Substitutions in a minibinder against an Xre-like antitoxin protein

The target was Antitoxin Xre-like helix-turn-helix domain-containing protein.

Its sequence was: MAASTTTPLATDSLTARPPQTFASEDDRKRLTPTALEAVRNLAKSWDVTGDEMAALLGVSSSTWDRIRSASWRQSLSQDQLTRASAMIGVFKGLHLLFADGMADRWIKLRNSGPLFSNRSPIETMIEGGIPAMLEVRRYVDALRGGL

The starting minibinder was: SLEDMTAKELLEEMKKVIKENEKKGLKDLAPAAIFLYMAENVDPEELDPDDVRKELREVLKEKKEEEEN

A model of the two together, with the target as the first chain:
Amino acid sequence: MAASTTTPLATDSLTARPPQTFASEDDRKRLTPTALEAVRNLAKSWDVTGDEMAALLGVSSSTWDRIRSASWRQSLSQDQLTRASAMIGVFKGLHLLFADGMADRWIKLRNSGPLFSNRSPIETMIEGGIPAMLEVRRYVDALRGGL
Amino acid sequence: SLEDMTAKELLEEMKKVIKENEKKGLKDLAPAAIFLYMAENVDPEELDPDDVRKELREVLKEKKEEEEN
């Protein structure tokens, strides 16, 4: 019973609606381990390169290597947690909308819609940074609400 | 046969199923409509036909169950 309710709660505060600001250093320290575990998992599922993950998270490629290997010991910044929250929110939303195959592939598919302008959602988020990442999250969240 | 169809053909089949369901006045097939909306702007050549086929099978299963209720 108790074990089955802990996993859904692990990222609930990271992807809460309305979003956290992550302005508190204590909150950042508390939430960083959960955020790092979640982004390591989605990096595997989305099959993205280390350079892409570094860009998405706002870290250097060498820092991403340390995060991926669990040797990085620092707290994420406010901006980095905002990026992680958006990525995790998109990941969770896609898995509520789709079966596993499409849920993991859609993020890399070229999309001609106005938000994506013939880029993939990953390319859109990398190039546009936090504003684009929040827009993609809102896009996915809005579709779930229509279910 | 669904196994012989391209992703584009499967998407067109899904559109037909939704339209037929609406003509019968049955419950909206919202998951199928959402899938079509998100896939609409993706180049069909980039879609894996197996992903679309899986979704269409779920739509057809849901339609059959609704008709039996």

Every effect on binding that we describe, like every structure, was computed by a predictive model and not measured in a laboratory.

We began with p.Asp51Phe. In the starting binder, our working design, Asp51 sat on the third helix, where it rested against the target's Gly101 and Met102 and formed a salt bridge with Arg105. Given this substitution, the binder was predicted to bind the target far worse. It could not be placed with confidence, so there were no new contacts to read. A bulky, uncharged ring cannot make the salt bridge, and it probably fitted poorly where a short acid had been.

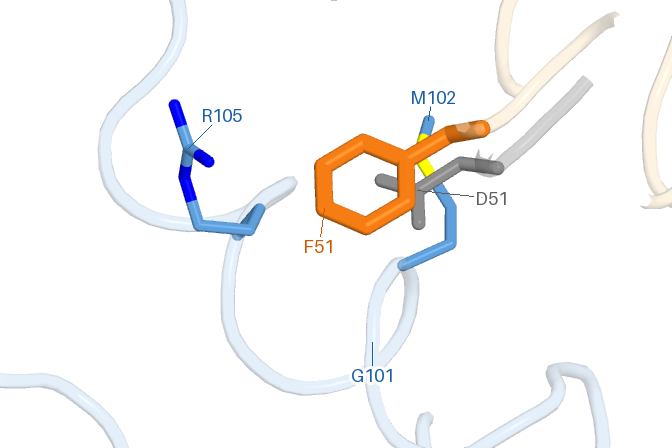
The binder's p.Asp51Phe substitution, with the old side chain in gray, the new one in orange, and target residues Gly101, Met102 and Arg105 in blue. Only one of the repeated predictions is pictured each time, with dashes for its possible hydrogen bonds; the text goes by what most predictions agree on, which may be fewer bonds.

Next came p.Tyr37His, on the binder's second helix, where the tyrosine leaned on the target's Leu143. When it was introduced, the computed verdict for binding was essentially no change. Histidine still touched Leu143, and the binder's Asp43 picked up a contact with the target's Arg110. A smaller ring apparently covered the leucine well enough, but with no advantage in it, the working design kept tyrosine.

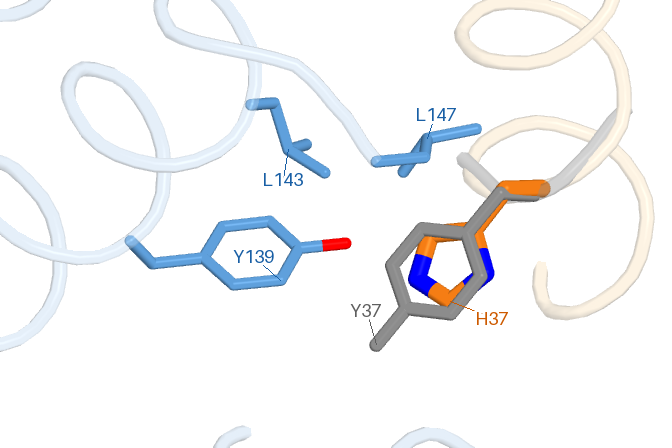
The p.Tyr37His substitution beside target residues Tyr139, Leu143 and Leu147.

One position along, p.Met38Ala shortened a side chain that reached the target's Leu97, Phe98, Trp106 and Leu143. Against the working design, predicted binding was about equivalent. Alanine retained the contact with Phe98, its backbone hydrogen-bonded to Trp106, and the binder's Asp43 again met the target's Arg110. Those contacts may have offset the lost packing, though they did not fully explain why so large a trim cost so little. Met38 stayed.

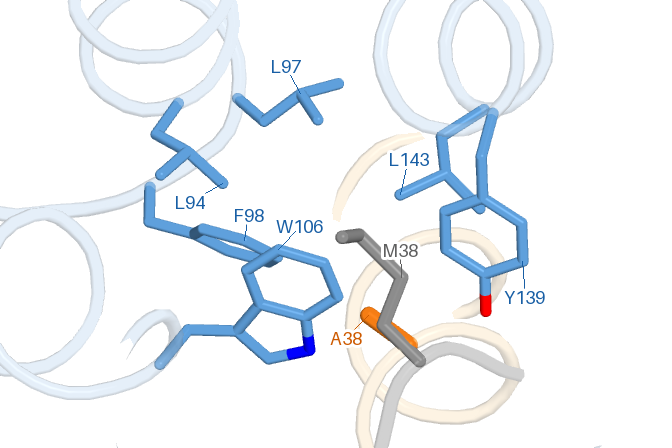
The p.Met38Ala substitution among target residues Leu94, Leu97, Phe98, Trp106, Tyr139 and Leu143.

With p.Asp51Glu we returned to the aspartate that lay against the target's Gly101 and Met102 and paired with Arg105. A binder given this substitution was expected to bind worse. Glutamate preserved the salt bridge and the Gly101 contact but no longer touched Met102, while the binder's Glu46 let go of the target's Arg110. Charge alone therefore seemed insufficient, and the extra methylene may have nudged the neighboring loop out of position.

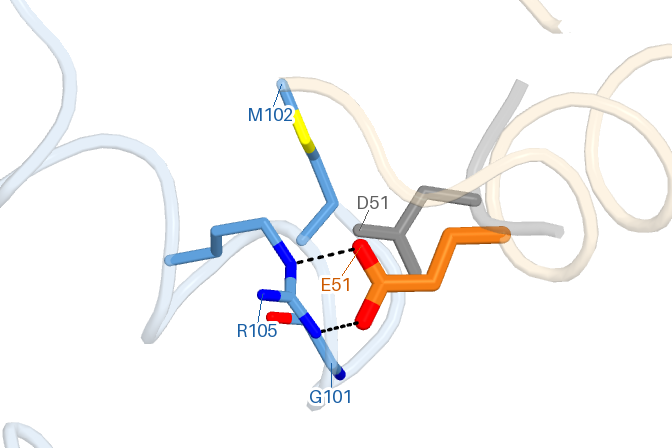
The p.Asp51Glu substitution with target residues Gly101, Met102 and Arg105.

The variant p.Asp51Thr replaced that same partner of the target's Gly101, Met102 and Arg105 with a small polar residue. Once it was introduced, the predicted verdict was severe impairment of binding. No reliable arrangement of the complex emerged. Threonine is close to aspartate in size but is neutral and branches near the backbone. Taken with phenylalanine and glutamate, it suggested that the site needed both a negative charge and a short reach, and Asp51 remained.

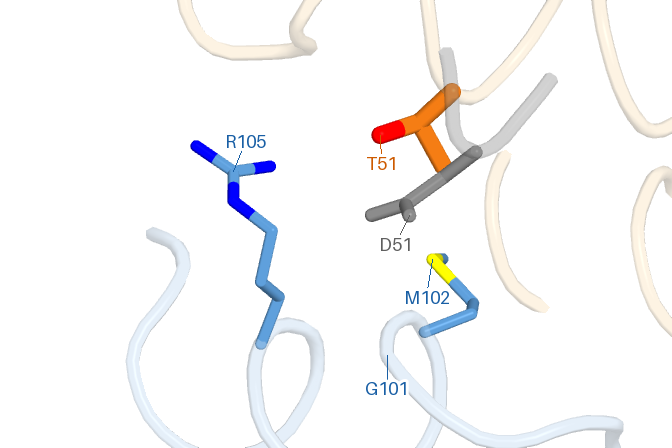
The p.Asp51Thr substitution with target residues Gly101, Met102 and Arg105.

Two substitutions arrived together in p.Val42Ala/p.Glu58Phe. The binder's Val42, in the loop after the second helix, touched the target's Leu109, whereas Glu58 on the third helix had no lasting contact with the target. Compared with the working design, modelled binding was far weaker. The binder's position was too uncertain to assign contacts. Alanine may have been too small to cover Leu109, or the phenylalanine may have disturbed the third helix, but we could not separate the two. Neither was kept.

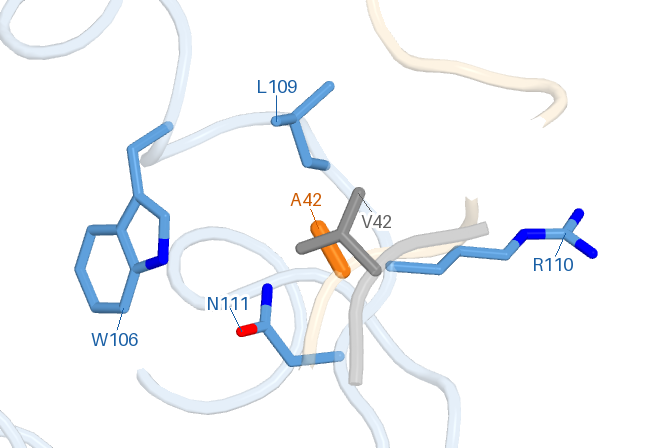
The p.Val42Ala substitution near target residues Trp106, Leu109, Arg110 and Asn111.

Another pair followed, p.Pro31Lys/p.Glu46Pro. Pro31, on the binder's second helix, made no consistent contact, while Glu46 in the loop lay against the target's Arg110 and hydrogen-bonded to its backbone. Given both substitutions, the binder was predicted to bind far worse. It found no dependable position on the target. Proline at position 46 would remove the hydrogen-bonding side chain and restrict the loop's shape, a plausible cause, although this variant alone could not assign the blame. The working design was unchanged.

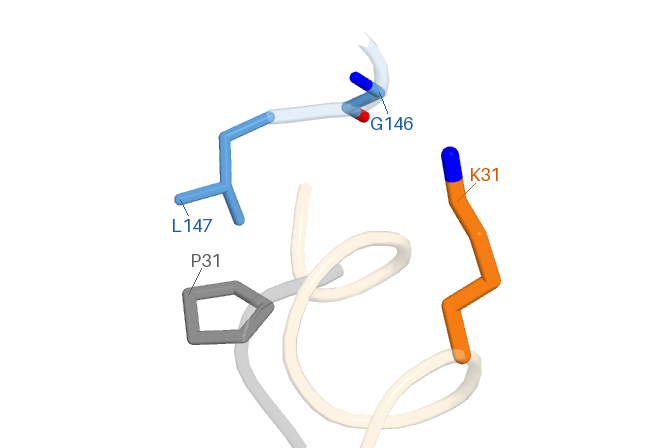
The p.Pro31Lys substitution near target residues Gly146 and Leu147, with the variant laid onto the earlier design's pose.

In p.Ile34Arg, a charged residue replaced a second-helix isoleucine that nestled against the target's Leu97 and Leu147. With it introduced, the computed verdict was no real change in binding. Arginine touched both leucines too, presumably using its hydrocarbon stem while its charged tip stayed in the solvent. The working design held on to isoleucine.

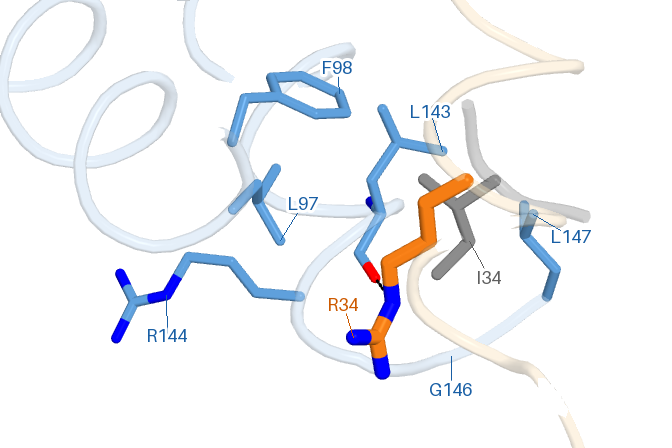
The p.Ile34Arg substitution among target residues Leu97, Phe98, Leu143, Arg144, Gly146 and Leu147.

Then p.Glu46Phe changed only the loop glutamate that touched the target's Arg110 and bonded to its backbone. Set against the working design, it was far weaker in predicted binding. The complex was too uncertain to inspect. Phenylalanine offers neither the hydrogen bond nor a charge to complement arginine, so it may have been a poor match for this polar spot. Glu46 was retained.

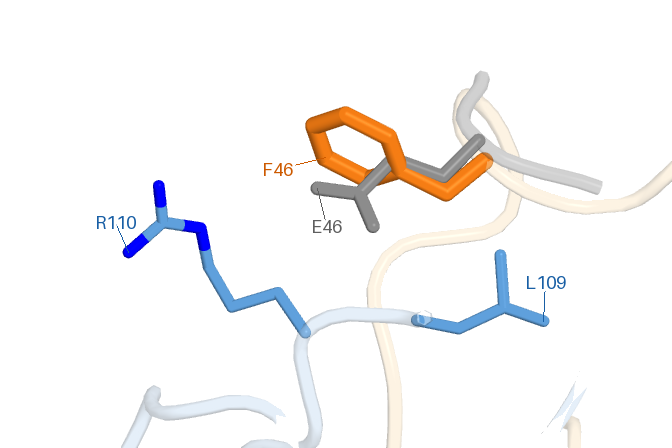
The p.Glu46Phe substitution near target residues Leu109 and Arg110, with the variant laid onto the earlier design's pose.

Back on the second helix, we had p.Ala30Ile/p.Phe35Gln. The binder's Ala30 only grazed the target's Leu147, and its Phe35 pressed against the target's Phe98 and Met102. A binder given this pair was expected to bind worse. There was no trustworthy placement from which to read new contacts. A polar amide would probably suit that greasy patch less well than an aromatic ring, but the added bulk at position 30 could also have contributed. Both were left behind.

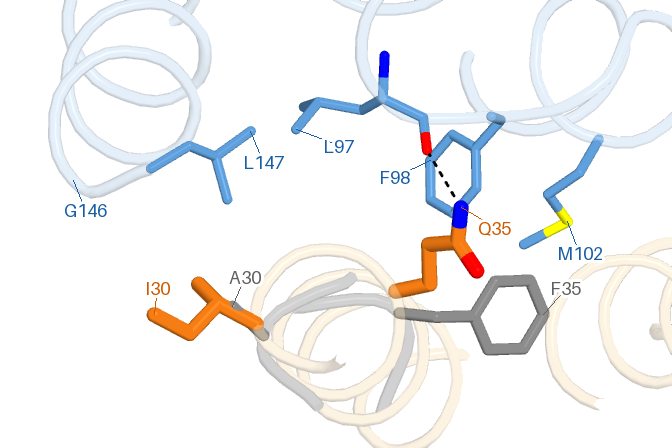
The p.Ala30Ile/p.Phe35Gln substitutions with target residues Leu97, Phe98, Met102, Gly146 and Leu147.

The variant p.Val42Ile added one carbon to the loop residue that touched the target's Leu109. When it was introduced, the predicted verdict for binding was improvement. Isoleucine stayed on Leu109, and the binder's Asp48 settled against the target's Arg105. The larger hydrophobic side chain probably filled its space more snugly. Meanwhile the binder's Glu46 lost its contacts with the target's Arg110, so losing those contacts was unlikely to be the whole explanation for the earlier setbacks involving position 46. This variant became the working design.

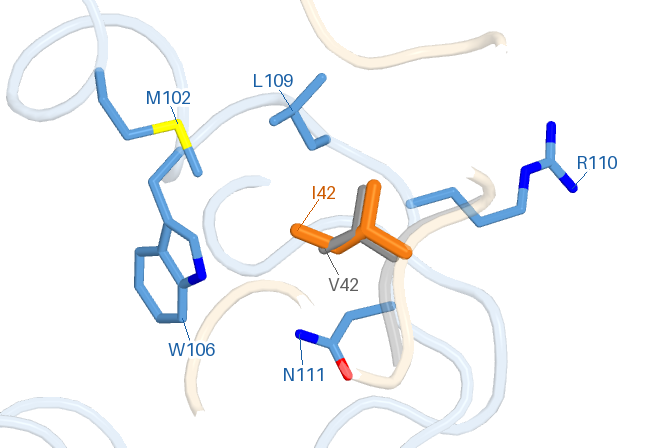
The p.Val42Ile substitution among target residues Met102, Trp106, Leu109, Arg110 and Asn111.

On that background came p.Asn41Ser. Asn41, at the end of the binder's second helix, hydrogen-bonded through its backbone to the target's Ser112 and lay against both Ser112 and Gly113. Relative to the working design, computed binding was weaker. Serine kept the hydrogen bonds but gave up the packing. Elsewhere, the binder's Ile42 reached the target's Met102 and Trp106, and its Asp43 made a backbone hydrogen bond with Arg110, while its Met38 lost a hydrogen bond to Trp106 and a contact with Tyr139. Serine was perhaps too small to cover the target's loop, and it was not adopted.

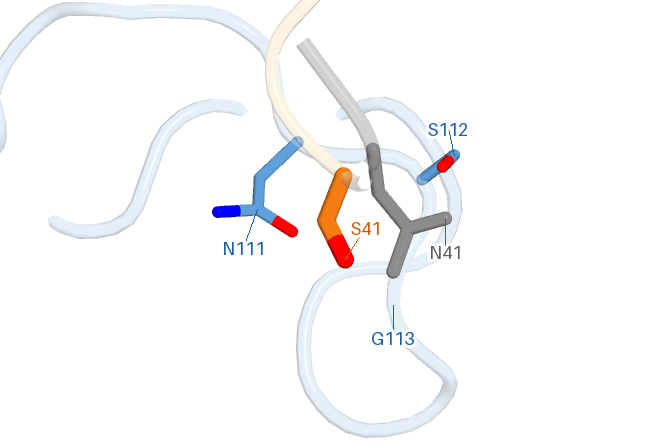
The p.Asn41Ser substitution beside target residues Asn111, Ser112 and Gly113.

Now p.Pro31Lys appeared by itself, replacing the second-helix proline that had no regular partner on the target. Given this substitution, the binder was predicted to bind better. Lysine reached the target's Leu147 and the binder's Met38 gained contact with Leu97, though its Asp48 no longer rested on Arg105. The long lysine stem may have extended the hydrophobic contact, and removing proline may have relaxed the helix. The result also pointed to p.Glu46Pro as the likelier problem in the earlier pair, although that pair had lacked Ile42. Lys31 joined Ile42 in the working design.

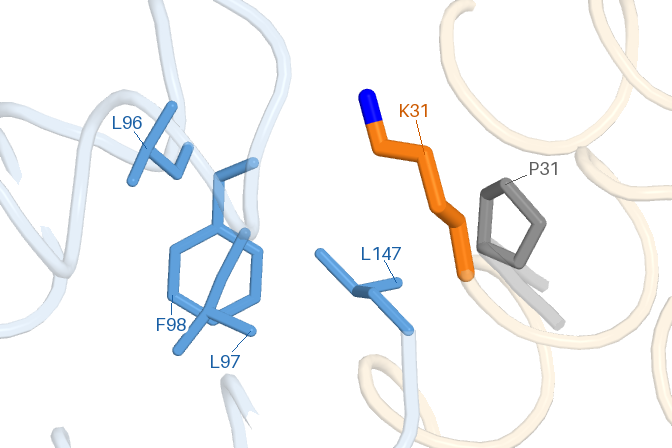
The p.Pro31Lys substitution with target residues Leu96, Leu97, Phe98 and Leu147.

Next, p.Phe35Ile exchanged the second-helix ring that touched the target's Phe98 and Met102 for a branched hydrocarbon. With it introduced, the modelled verdict for binding was little or no change. Isoleucine touched only Phe98, and the binder's Glu55 met the target's Phe98 and Ala99. The binder also lost the salt bridge from its Asp48 to Arg105, and hydrogen bonds from its Met38 to Trp106 and its Asp51 to Met102. Another hydrophobic residue seemed acceptable here, with gains perhaps balancing losses, but Phe35 stayed.

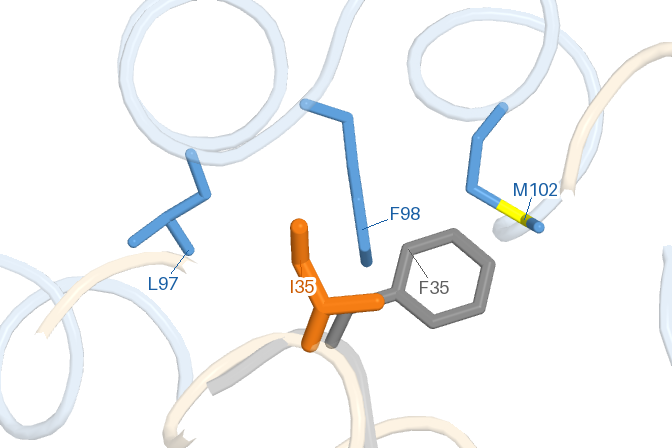
The p.Phe35Ile substitution beside target residues Leu97, Phe98 and Met102.

The substitution p.Ile42Glu put an acid at the loop position that rested on the target's Leu109. Versus the working design, predicted binding was far weaker. The binder was modelled in a different pose, in which Glu42 lay near the like-charged Asp27 of the target. Burying a carboxylate against leucine was probably costly enough to disfavor the original arrangement, and the alternative brought a repulsion of its own. Ile42 was kept.

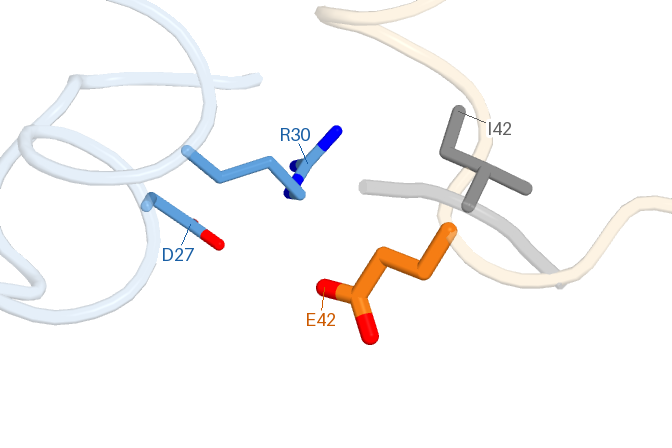
The p.Ile42Glu substitution near target residues Asp27 and Arg30, with the old binder laid onto the new pose.

In p.Asp28Ser/p.Asn41Phe, both substitutions fell on the binder's second helix. Asp28 had no persistent contact, while Asn41 lay on the target's Ser112 and Gly113 and bonded to Ser112 through its backbone. A binder given this pair was expected to bind better. Ser28 still had no regular partner, and Phe41 maintained both the hydrogen bonds and the packing. The binder's Ile34 gained the target's Gly146 and its Glu55 gained Ala99, while its Tyr37 lost contact with Tyr139 and its Met38 lost the hydrogen bond to Trp106. A broad ring may have covered the target's loop more fully, in keeping with serine's poorer showing at position 41, but neither substitution was tried alone. Both were carried forward.

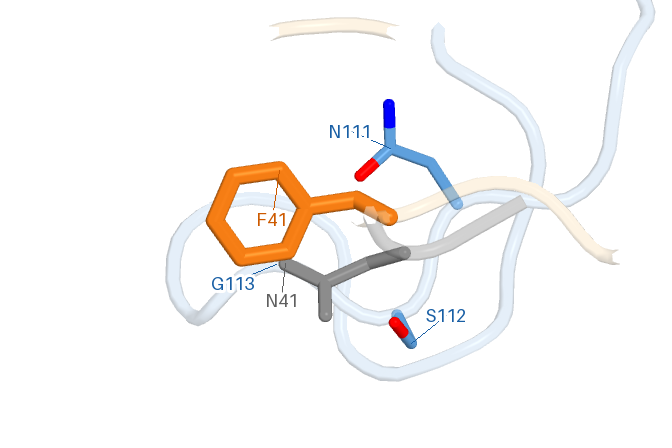
The p.Asn41Phe substitution beside target residues Asn111, Ser112 and Gly113.

The best design overall thus carried p.Asp28Ser/p.Pro31Lys/p.Asn41Phe/p.Val42Ile. It was predicted to bind far better than the starting binder, and its interface was modelled with confidence.

Its sequence was: SLEDMTAKELLEEMKKVIKENEKKGLKSLAKAAIFLYMAEFIDPEELDPDDVRKELREVLKEKKEEEEN

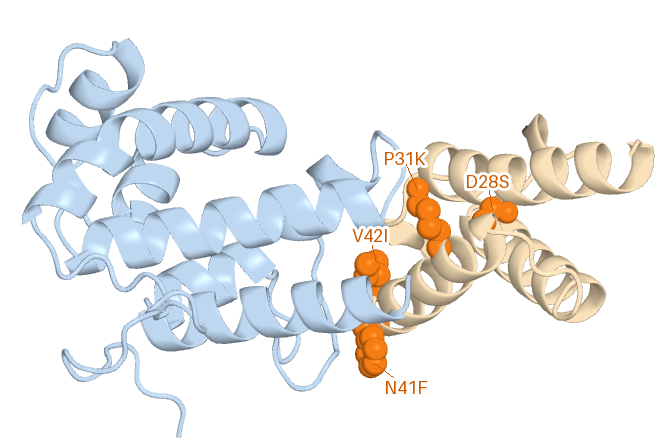
The whole final complex, with the target in pale blue, the binder in pale orange, and the side chains that differ from the start as orange spheres.

So what did this target want from a binder? The predictions favored a largely hydrophobic face on the binder's second helix, with Lys31, Ile34, Phe35, Tyr37 and Met38 covering the target's Leu97, Phe98, Met102, Trp106, Leu143 and Leu147. Lysine was preferred to proline at position 31. The rest of that face was fairly forgiving, accepting arginine at 34, isoleucine at 35, histidine at 37 or alanine at 38, each on its own. At binder position 41, the predictions favored a backbone bonded to the target's Ser112 and a side chain large enough to cover Ser112 and Gly113. At 42 they favored a branched hydrophobic residue against the target's Leu109, isoleucine more than valine.

They also favored acids facing the target's arginines, with the binder's Glu46 paired with Arg110 in the final complex and its Asp48 and Asp51 paired with Arg105. The binder's Leu47 on the target's Met102, and its Lys54 and Glu55 around Ala99, completed the interface, though these were never varied. The things to avoid, on these predictions, were a longer or neutral replacement for Asp51, an acid at 42, serine at 41, and phenylalanine or probably proline at 46. Alanine at 42 and glutamine at 35 were also suspect, but each was seen only alongside another substitution.